A minibinder against a hydrogenase maturation protease

Our target is a hydrogenase maturation protease, with this sequence: MRKPLIVGFGNVLYGDDGVGEVVIERLKECKEVNEEDVVFAGTDGLILFNLVERNRPLIIVDAVKMGTKPGTIRKFELDSVRLNTMVENLSTHSFGLSELVSLIEGSKGLGKVTVIGVEPKRCRLGELMSQEVAKSVDKVIELVMREYKLYE

We start from this 80-residue minibinder: HPGEVRMDRSEKRLFLILLIILAARVFQEFKERHGGGAEEFAERLKRFLKELRRAVQSDDEYFDTEREVRELDEILASVS

The site is a largely hydrophobic surface formed by the target's Phe9, Leu48, Phe49, Leu58, Ile60, Leu100 and Ile104, with charged residues such as Asp17, Asp62, Arg54 and Glu99 nearby. The binder lays its first helix across it, flanked by the second and third. All structures are computed, and each effect on binding comes from a calculation, not an experiment. We compare each mutant with the reference, the best design so far, and every substitution is in the binder.

We begin with Val5Ile and Leu49Ile, and the modelled interface deteriorates sharply. In the reference, Val5 on the binder's strand touches the target's His93, and Leu49 in the second helix meets the target's Phe49. Both changes preserve hydrophobic character, yet the mutant cannot be placed reliably, so its contacts offer no explanation.

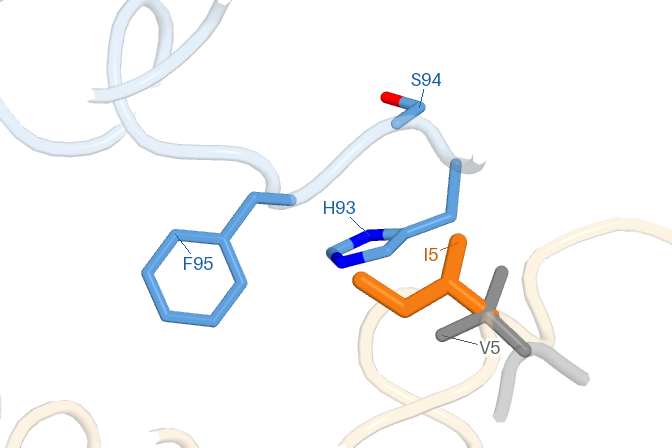
Val5Ile, overlaid on the reference pose near target His93 and Phe95, with the old side chain gray, the new one orange and target residues blue. Dashes in these pictures mark polar contacts in a single prediction; the text counts only contacts that most of the models share.

Ile20Lys with Thr65Tyr is predicted to be very damaging. Ile20 normally nestles among the target's Gly45, Leu46, Leu48 and Phe49, while Thr65 in the third helix touches target Phe95. The mutant's position is uncertain, but a charge in such oily surroundings is a plausible liability, as is the added bulk of tyrosine.

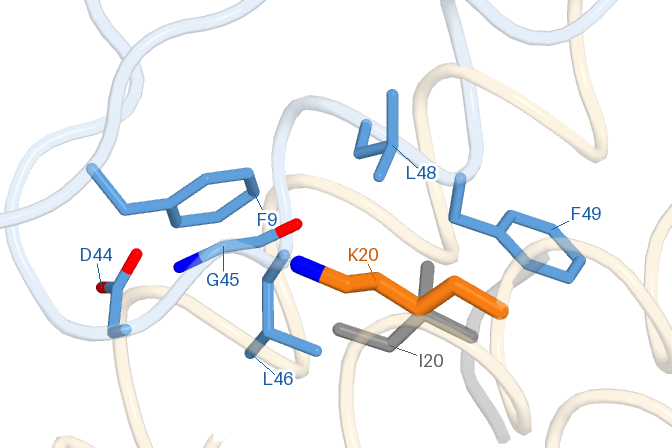
Ile20Lys, overlaid on the reference pose beside target Leu46, Leu48 and Phe49.

With Val5Ala and Gln28Lys, the modelled interface again deteriorates greatly. Alanine shortens the side chain that reached target His93, and lysine adds positive charge where Gln28 grazed the target's Val52 and Arg54. Repulsion from that arginine is conceivable, though no dependable binding arrangement emerges.

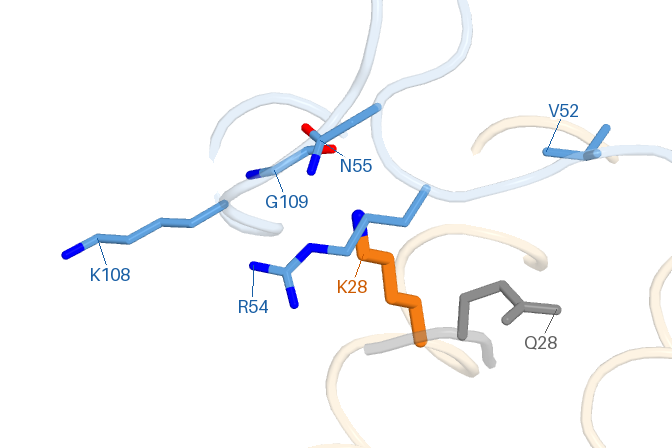
Gln28Lys, overlaid on the reference pose near target Val52 and Arg54.

Arg9Phe plus Leu22Phe is predicted to do severe damage. Both lie in the first helix, Arg9 against the target's Tyr14 and Leu22 against its Leu100, Leu103 and Ile104. Rigid rings may fit these spaces poorly, but the docking is too uncertain to tell.

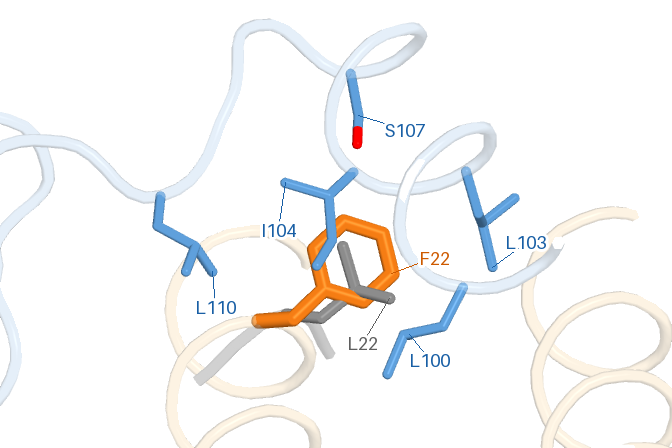
Leu22Phe beside target Leu100, Leu103 and Ile104.

Next, Arg13Lys and Phe27Tyr make the modelled interface deteriorate. Arg13 forms salt bridges with the target's Asp17 and Asp62, and Phe27 rests on target Phe49. Lysine keeps the charge but lacks arginine's broad, forked tip, and tyrosine adds a polar hydroxyl. Either could matter, and the mutant's placement is unresolved.

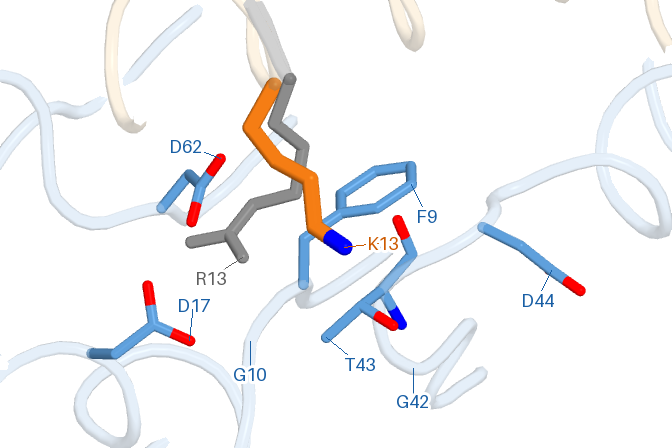
Arg13Lys, overlaid on the reference pose near target Asp17 and Asp62.

Under Arg25Ala and Glu29Asp, the modelled interface improves greatly. Arg25 lay against the target's Val52, Leu110 and Gly111 and hydrogen-bonded to the backbone of its Arg56; alanine keeps only Leu110. Glu29 hardly reached target Arg54, whereas Asp29 forms a salt bridge with it, replacing the one from the binder's Glu32. Removing a bulky cation from this positively charged edge may let the helix settle, though we cannot divide the credit. This mutant becomes the reference.

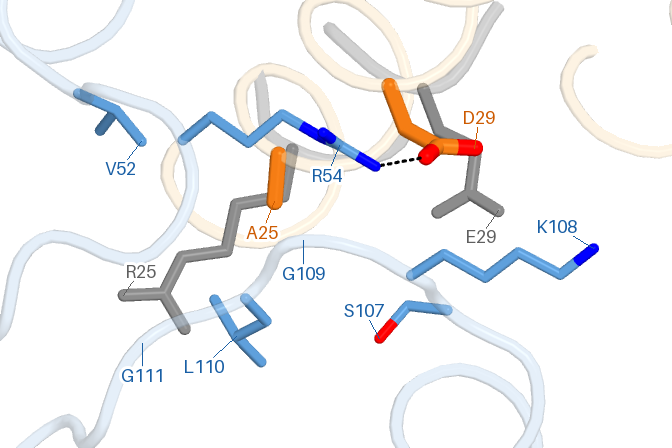
Arg25Ala and Glu29Asp near target Val52, Arg54 and Leu110.

Met7Asp with Thr65Phe is predicted to be highly damaging. Met7, in the loop before the first helix, leaned on target Phe95, while aspartate only brushes target Lys65. Phe65 reaches the target's Leu90 but gives up threonine's hydrogen bonding to the backbone at target Phe95 and Gly96. The binder shifts, perhaps because both holds on that region are gone.

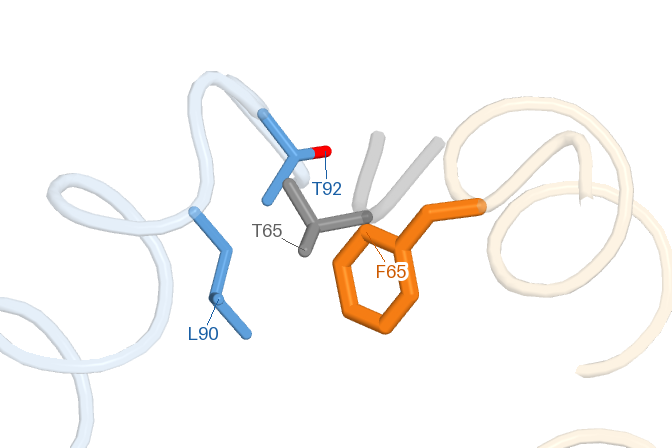
Thr65Phe near target Leu90 and Thr92, with the old binder overlaid on the new pose.

The modelled interface deteriorates with Leu45Ser and Asp73Glu. Ser45 in the second helix still touches target Phe49, but offers less hydrophobic surface. Glu73 in the third helix keeps its contact with target Leu103 while bringing negative charge close to target Glu99. Poorer packing and repulsion are both reasonable suspects.

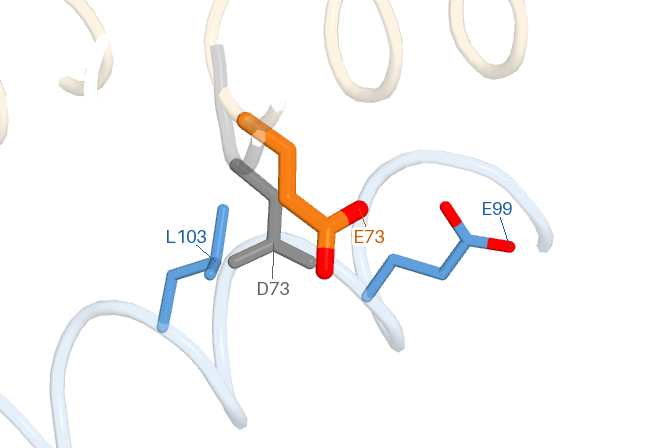
Asp73Glu beside target Glu99 and Leu103.

For Leu18Tyr and Leu49Met, the predicted damage is large. Leu18 sat against the target's Leu78 and Leu100; tyrosine keeps Leu78 but trades Leu100 for Leu83 and Ile104. Met49 adds target Gly45 to its contact with Phe49. The binder moves, and its Ile17 loses target Phe9, suggesting that the new side chains fit at the expense of existing packing.

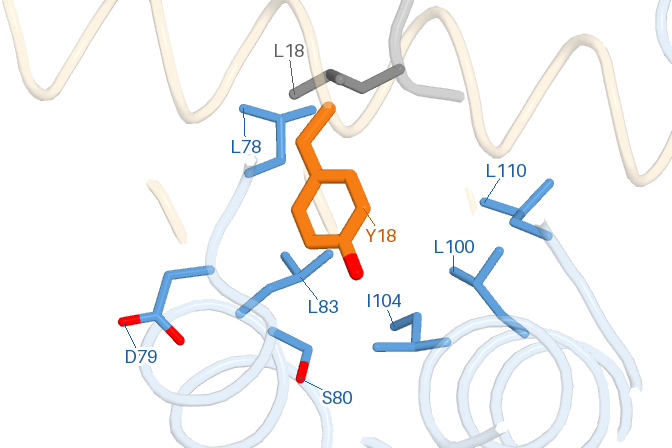
Leu18Tyr among target Leu78, Leu83, Leu100 and Ile104.

Met7Ile together with Glu66Val makes the modelled interface deteriorate steeply. Valine removes a negative charge near target Glu99, which sounds helpful, but neither new side chain keeps a lasting hold on the target. The methionine's contact with target Phe95 disappears, and the binder shifts. As with aspartate, position 7 may be missing methionine's long, flexible reach.

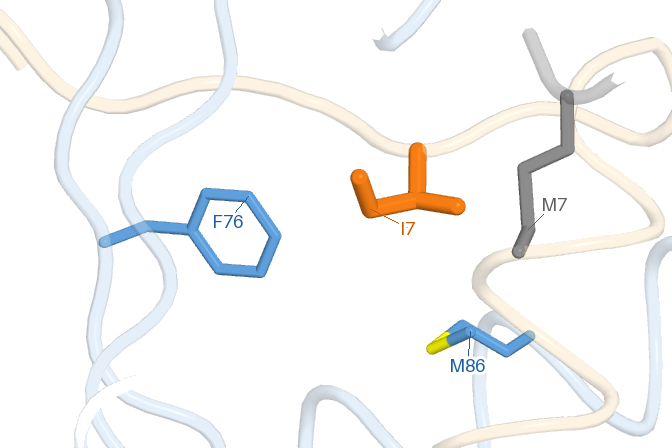
Met7Ile with target Phe76 and Met86, the old binder overlaid on the new pose.

Phe27Val and Gln28Glu are predicted to be damaging. Val27 still meets target Phe49, with a smaller surface, and Glu28 merely grazes the target's Val52 and Arg54, as glutamine did, forming no salt bridge. Losing the ring may be the cost, although the binder's Thr65 also loses its hydrogen bond to the target backbone.

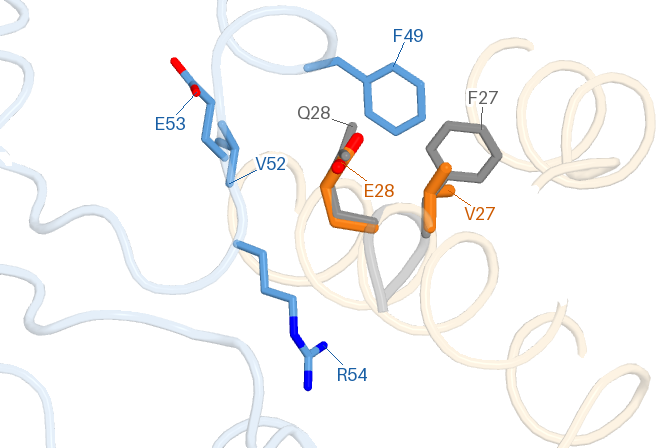
Phe27Val and Gln28Glu near target Phe49, Val52 and Arg54.

Glu11Gln and Leu22Ile are predicted to be advantageous. Position 11, early in the first helix, exchanges a hydrogen bond with target His93 for one with the backbone of target Lys65. Glutamine's amide can donate a hydrogen bond as well as accept one, which may suit that spot. Ile22 retains leucine's contacts with the target's Leu103 and Ile104, and farther along the helix, Val26, Gln28 and Asp29 gain contacts with target Ser107, Arg54 and Gly109, respectively. We carry both substitutions forward in the new reference.

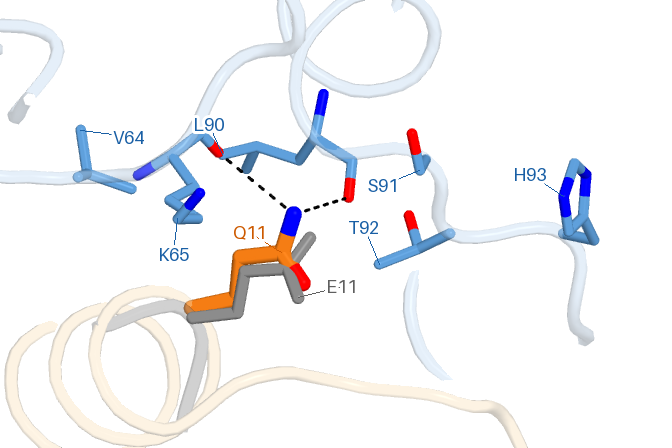
Glu11Gln near target Lys65 and His93.

Ile21Ala with Lys46Met is predicted to be tolerated, with little net change. Ile21 fills a hollow lined by the target's Leu48, Leu58, Ile60 and Val113, which alanine scarcely reaches. Met46 lies on target Phe49, as lysine did. The binder's Ile17 picks up target Ile60, possibly offsetting the loss. The reference stays.

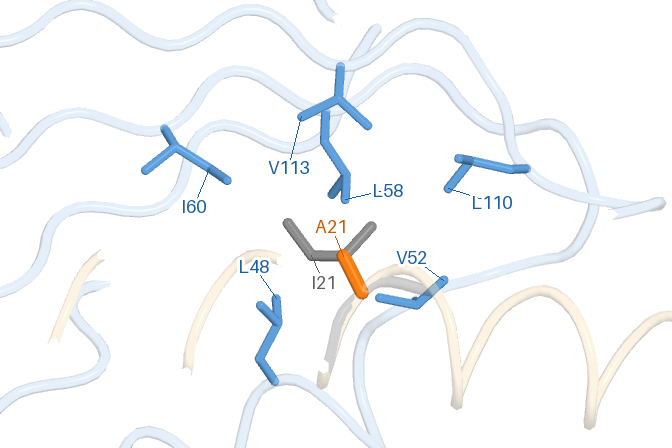
Ile21Ala among target Leu48, Leu58, Ile60 and Val113.

Pair Ile21Ala with Arg33Glu, and the modelled interface deteriorates sharply. Alanine again makes only glancing contact. Arg33 had no stable partner on the target, whereas Glu33 forms a salt bridge with target Arg54. But the binder shifts, and its Leu45 loses target Phe49. Since Ile21Ala was just tolerated, suspicion falls on Arg33Glu or the combination.

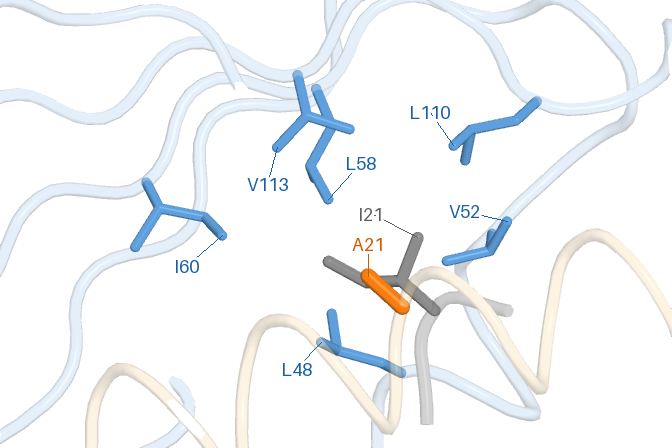
Ile21Ala near target Leu48 and Leu58.

Ile20Thr with Ile21Ala is predicted to be severely damaging. Thr20 keeps the target's Gly45, Leu46 and Phe49 but loses Leu48, which Ala21 now only skims, and the binder changes position. Shrinking both neighbours probably leaves too little hydrophobic bulk to seat the helix.

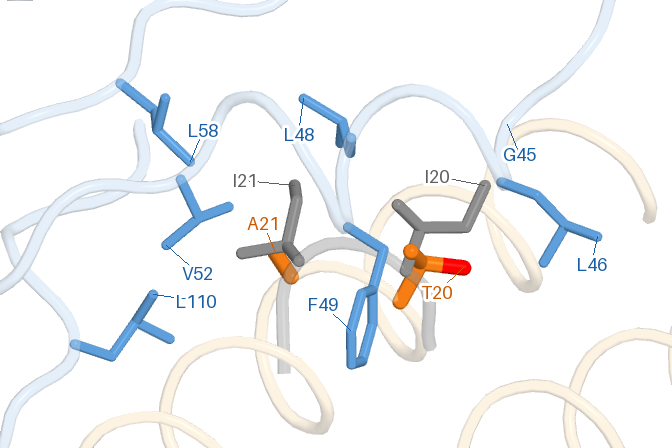
Ile20Thr and Ile21Ala beside target Leu46, Leu48 and Phe49.

Gln11Leu and Ala25Leu bring a large deterioration in the modelled interface. Leu11 touches target Leu90 but cannot make glutamine's hydrogen bond to the target's Lys65 backbone. Leu25 adds target Val52 and Gly109 to its contact with Leu110, while the binder's Ile21 loses target Ile60 and Val113. Bulk at position 25 may prop the helix up, which would also fit the earlier gain when arginine was removed.

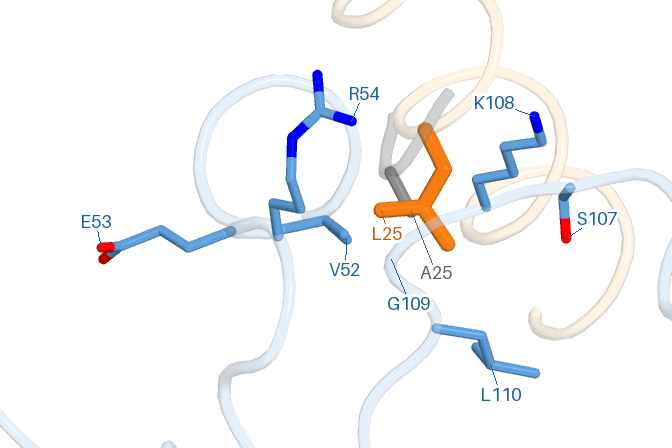
Ala25Leu near target Val52, Gly109 and Leu110.

Ile21Ala with Asp73Lys leaves the modelled interface about as good as before. Alanine again gives up most of the packing in the hollow, and the binder's Ile17 again picks up target Ile60. Lys73 touches target Leu103 as aspartate did, with no salt bridge to target Glu99. We keep the reference.

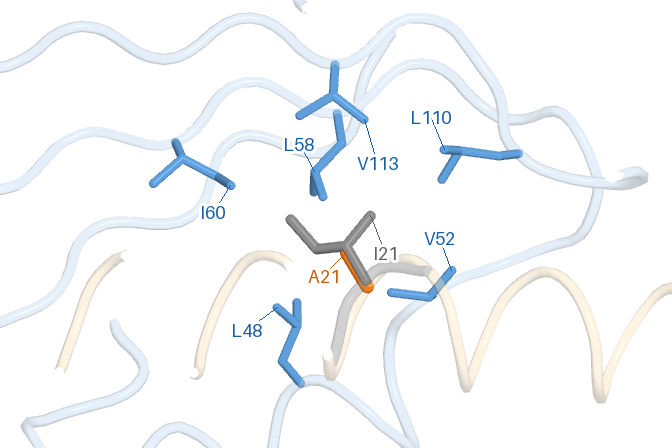
Ile21Ala with target Leu48, Val52, Leu58 and Leu110.

Arg13Ser and Leu45Ile are predicted to be damaging. Serine barely reaches target Asp62, and the salt bridges to it and to Asp17 vanish, while Ile45 preserves the contact with target Phe49. The lost charge pairing is the likelier cause, though the two substitutions are not separated.

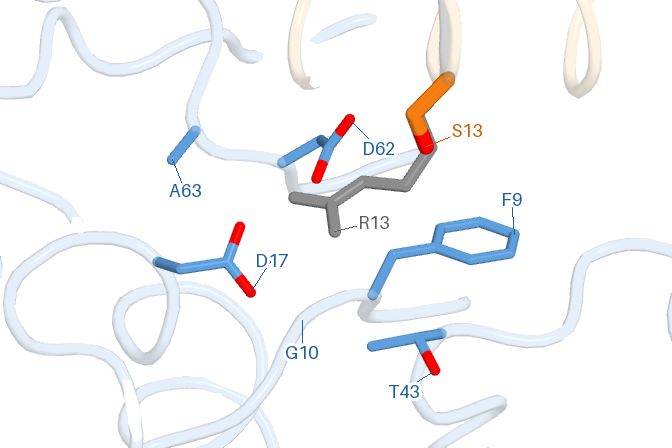
Arg13Ser near target Asp17 and Asp62.

The best design overall carries Glu11Gln, Leu22Ile, Arg25Ala and Glu29Asp. Its modelled interface is far better than the starting one and is predicted with confidence. Here is its sequence: HPGEVRMDRSQKRLFLILLIIIAAAVFQDFKERHGGGAEEFAERLKRFLKELRRAVQSDDEYFDTEREVRELDEILASVS

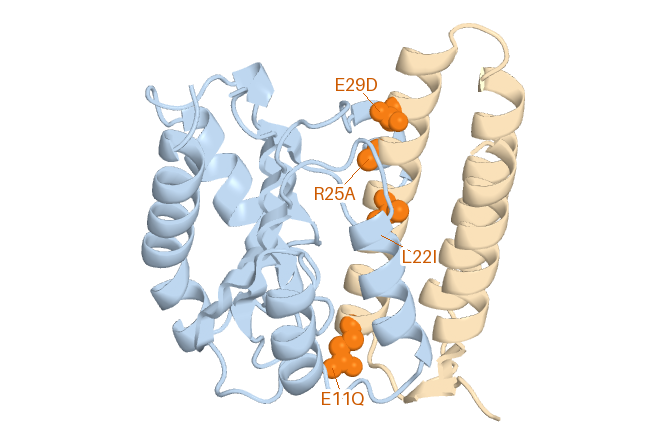
The final complex, with the target pale blue, the binder pale orange and the side chains that differ from the start as orange spheres.

So what does this target want? The substitutions came in pairs, so each lesson is an inference. The predictions favor a first helix that presents aliphatic side chains at binder positions 17, 18, 20 and 22, with Ile20 against the target's Leu48 and Phe49. Position 21 can shrink to alanine in some combinations, but not alongside Thr20 or Glu33. Around target Phe49, they favor keeping the binder's Phe27, Leu45 and Leu49.

At the polar edges, the predictions favor binder Arg13 for the target's Asp17 and Asp62, and Gln11 for the backbone of its Lys65. Farther along, they favor a small residue at binder position 25 and aspartate at 29, close to target Arg54, although that salt bridge does not persist in the final model. They also favor leaving the binder's Val5, Met7 and Thr65 alone.

They disfavor charged or polar residues at binder position 20, aromatic rings at 18, 22 and 65, bulk at 25, and a longer acid at 73 near target Glu99. Above all, they disfavor a new contact that comes at the price of unseating the first helix.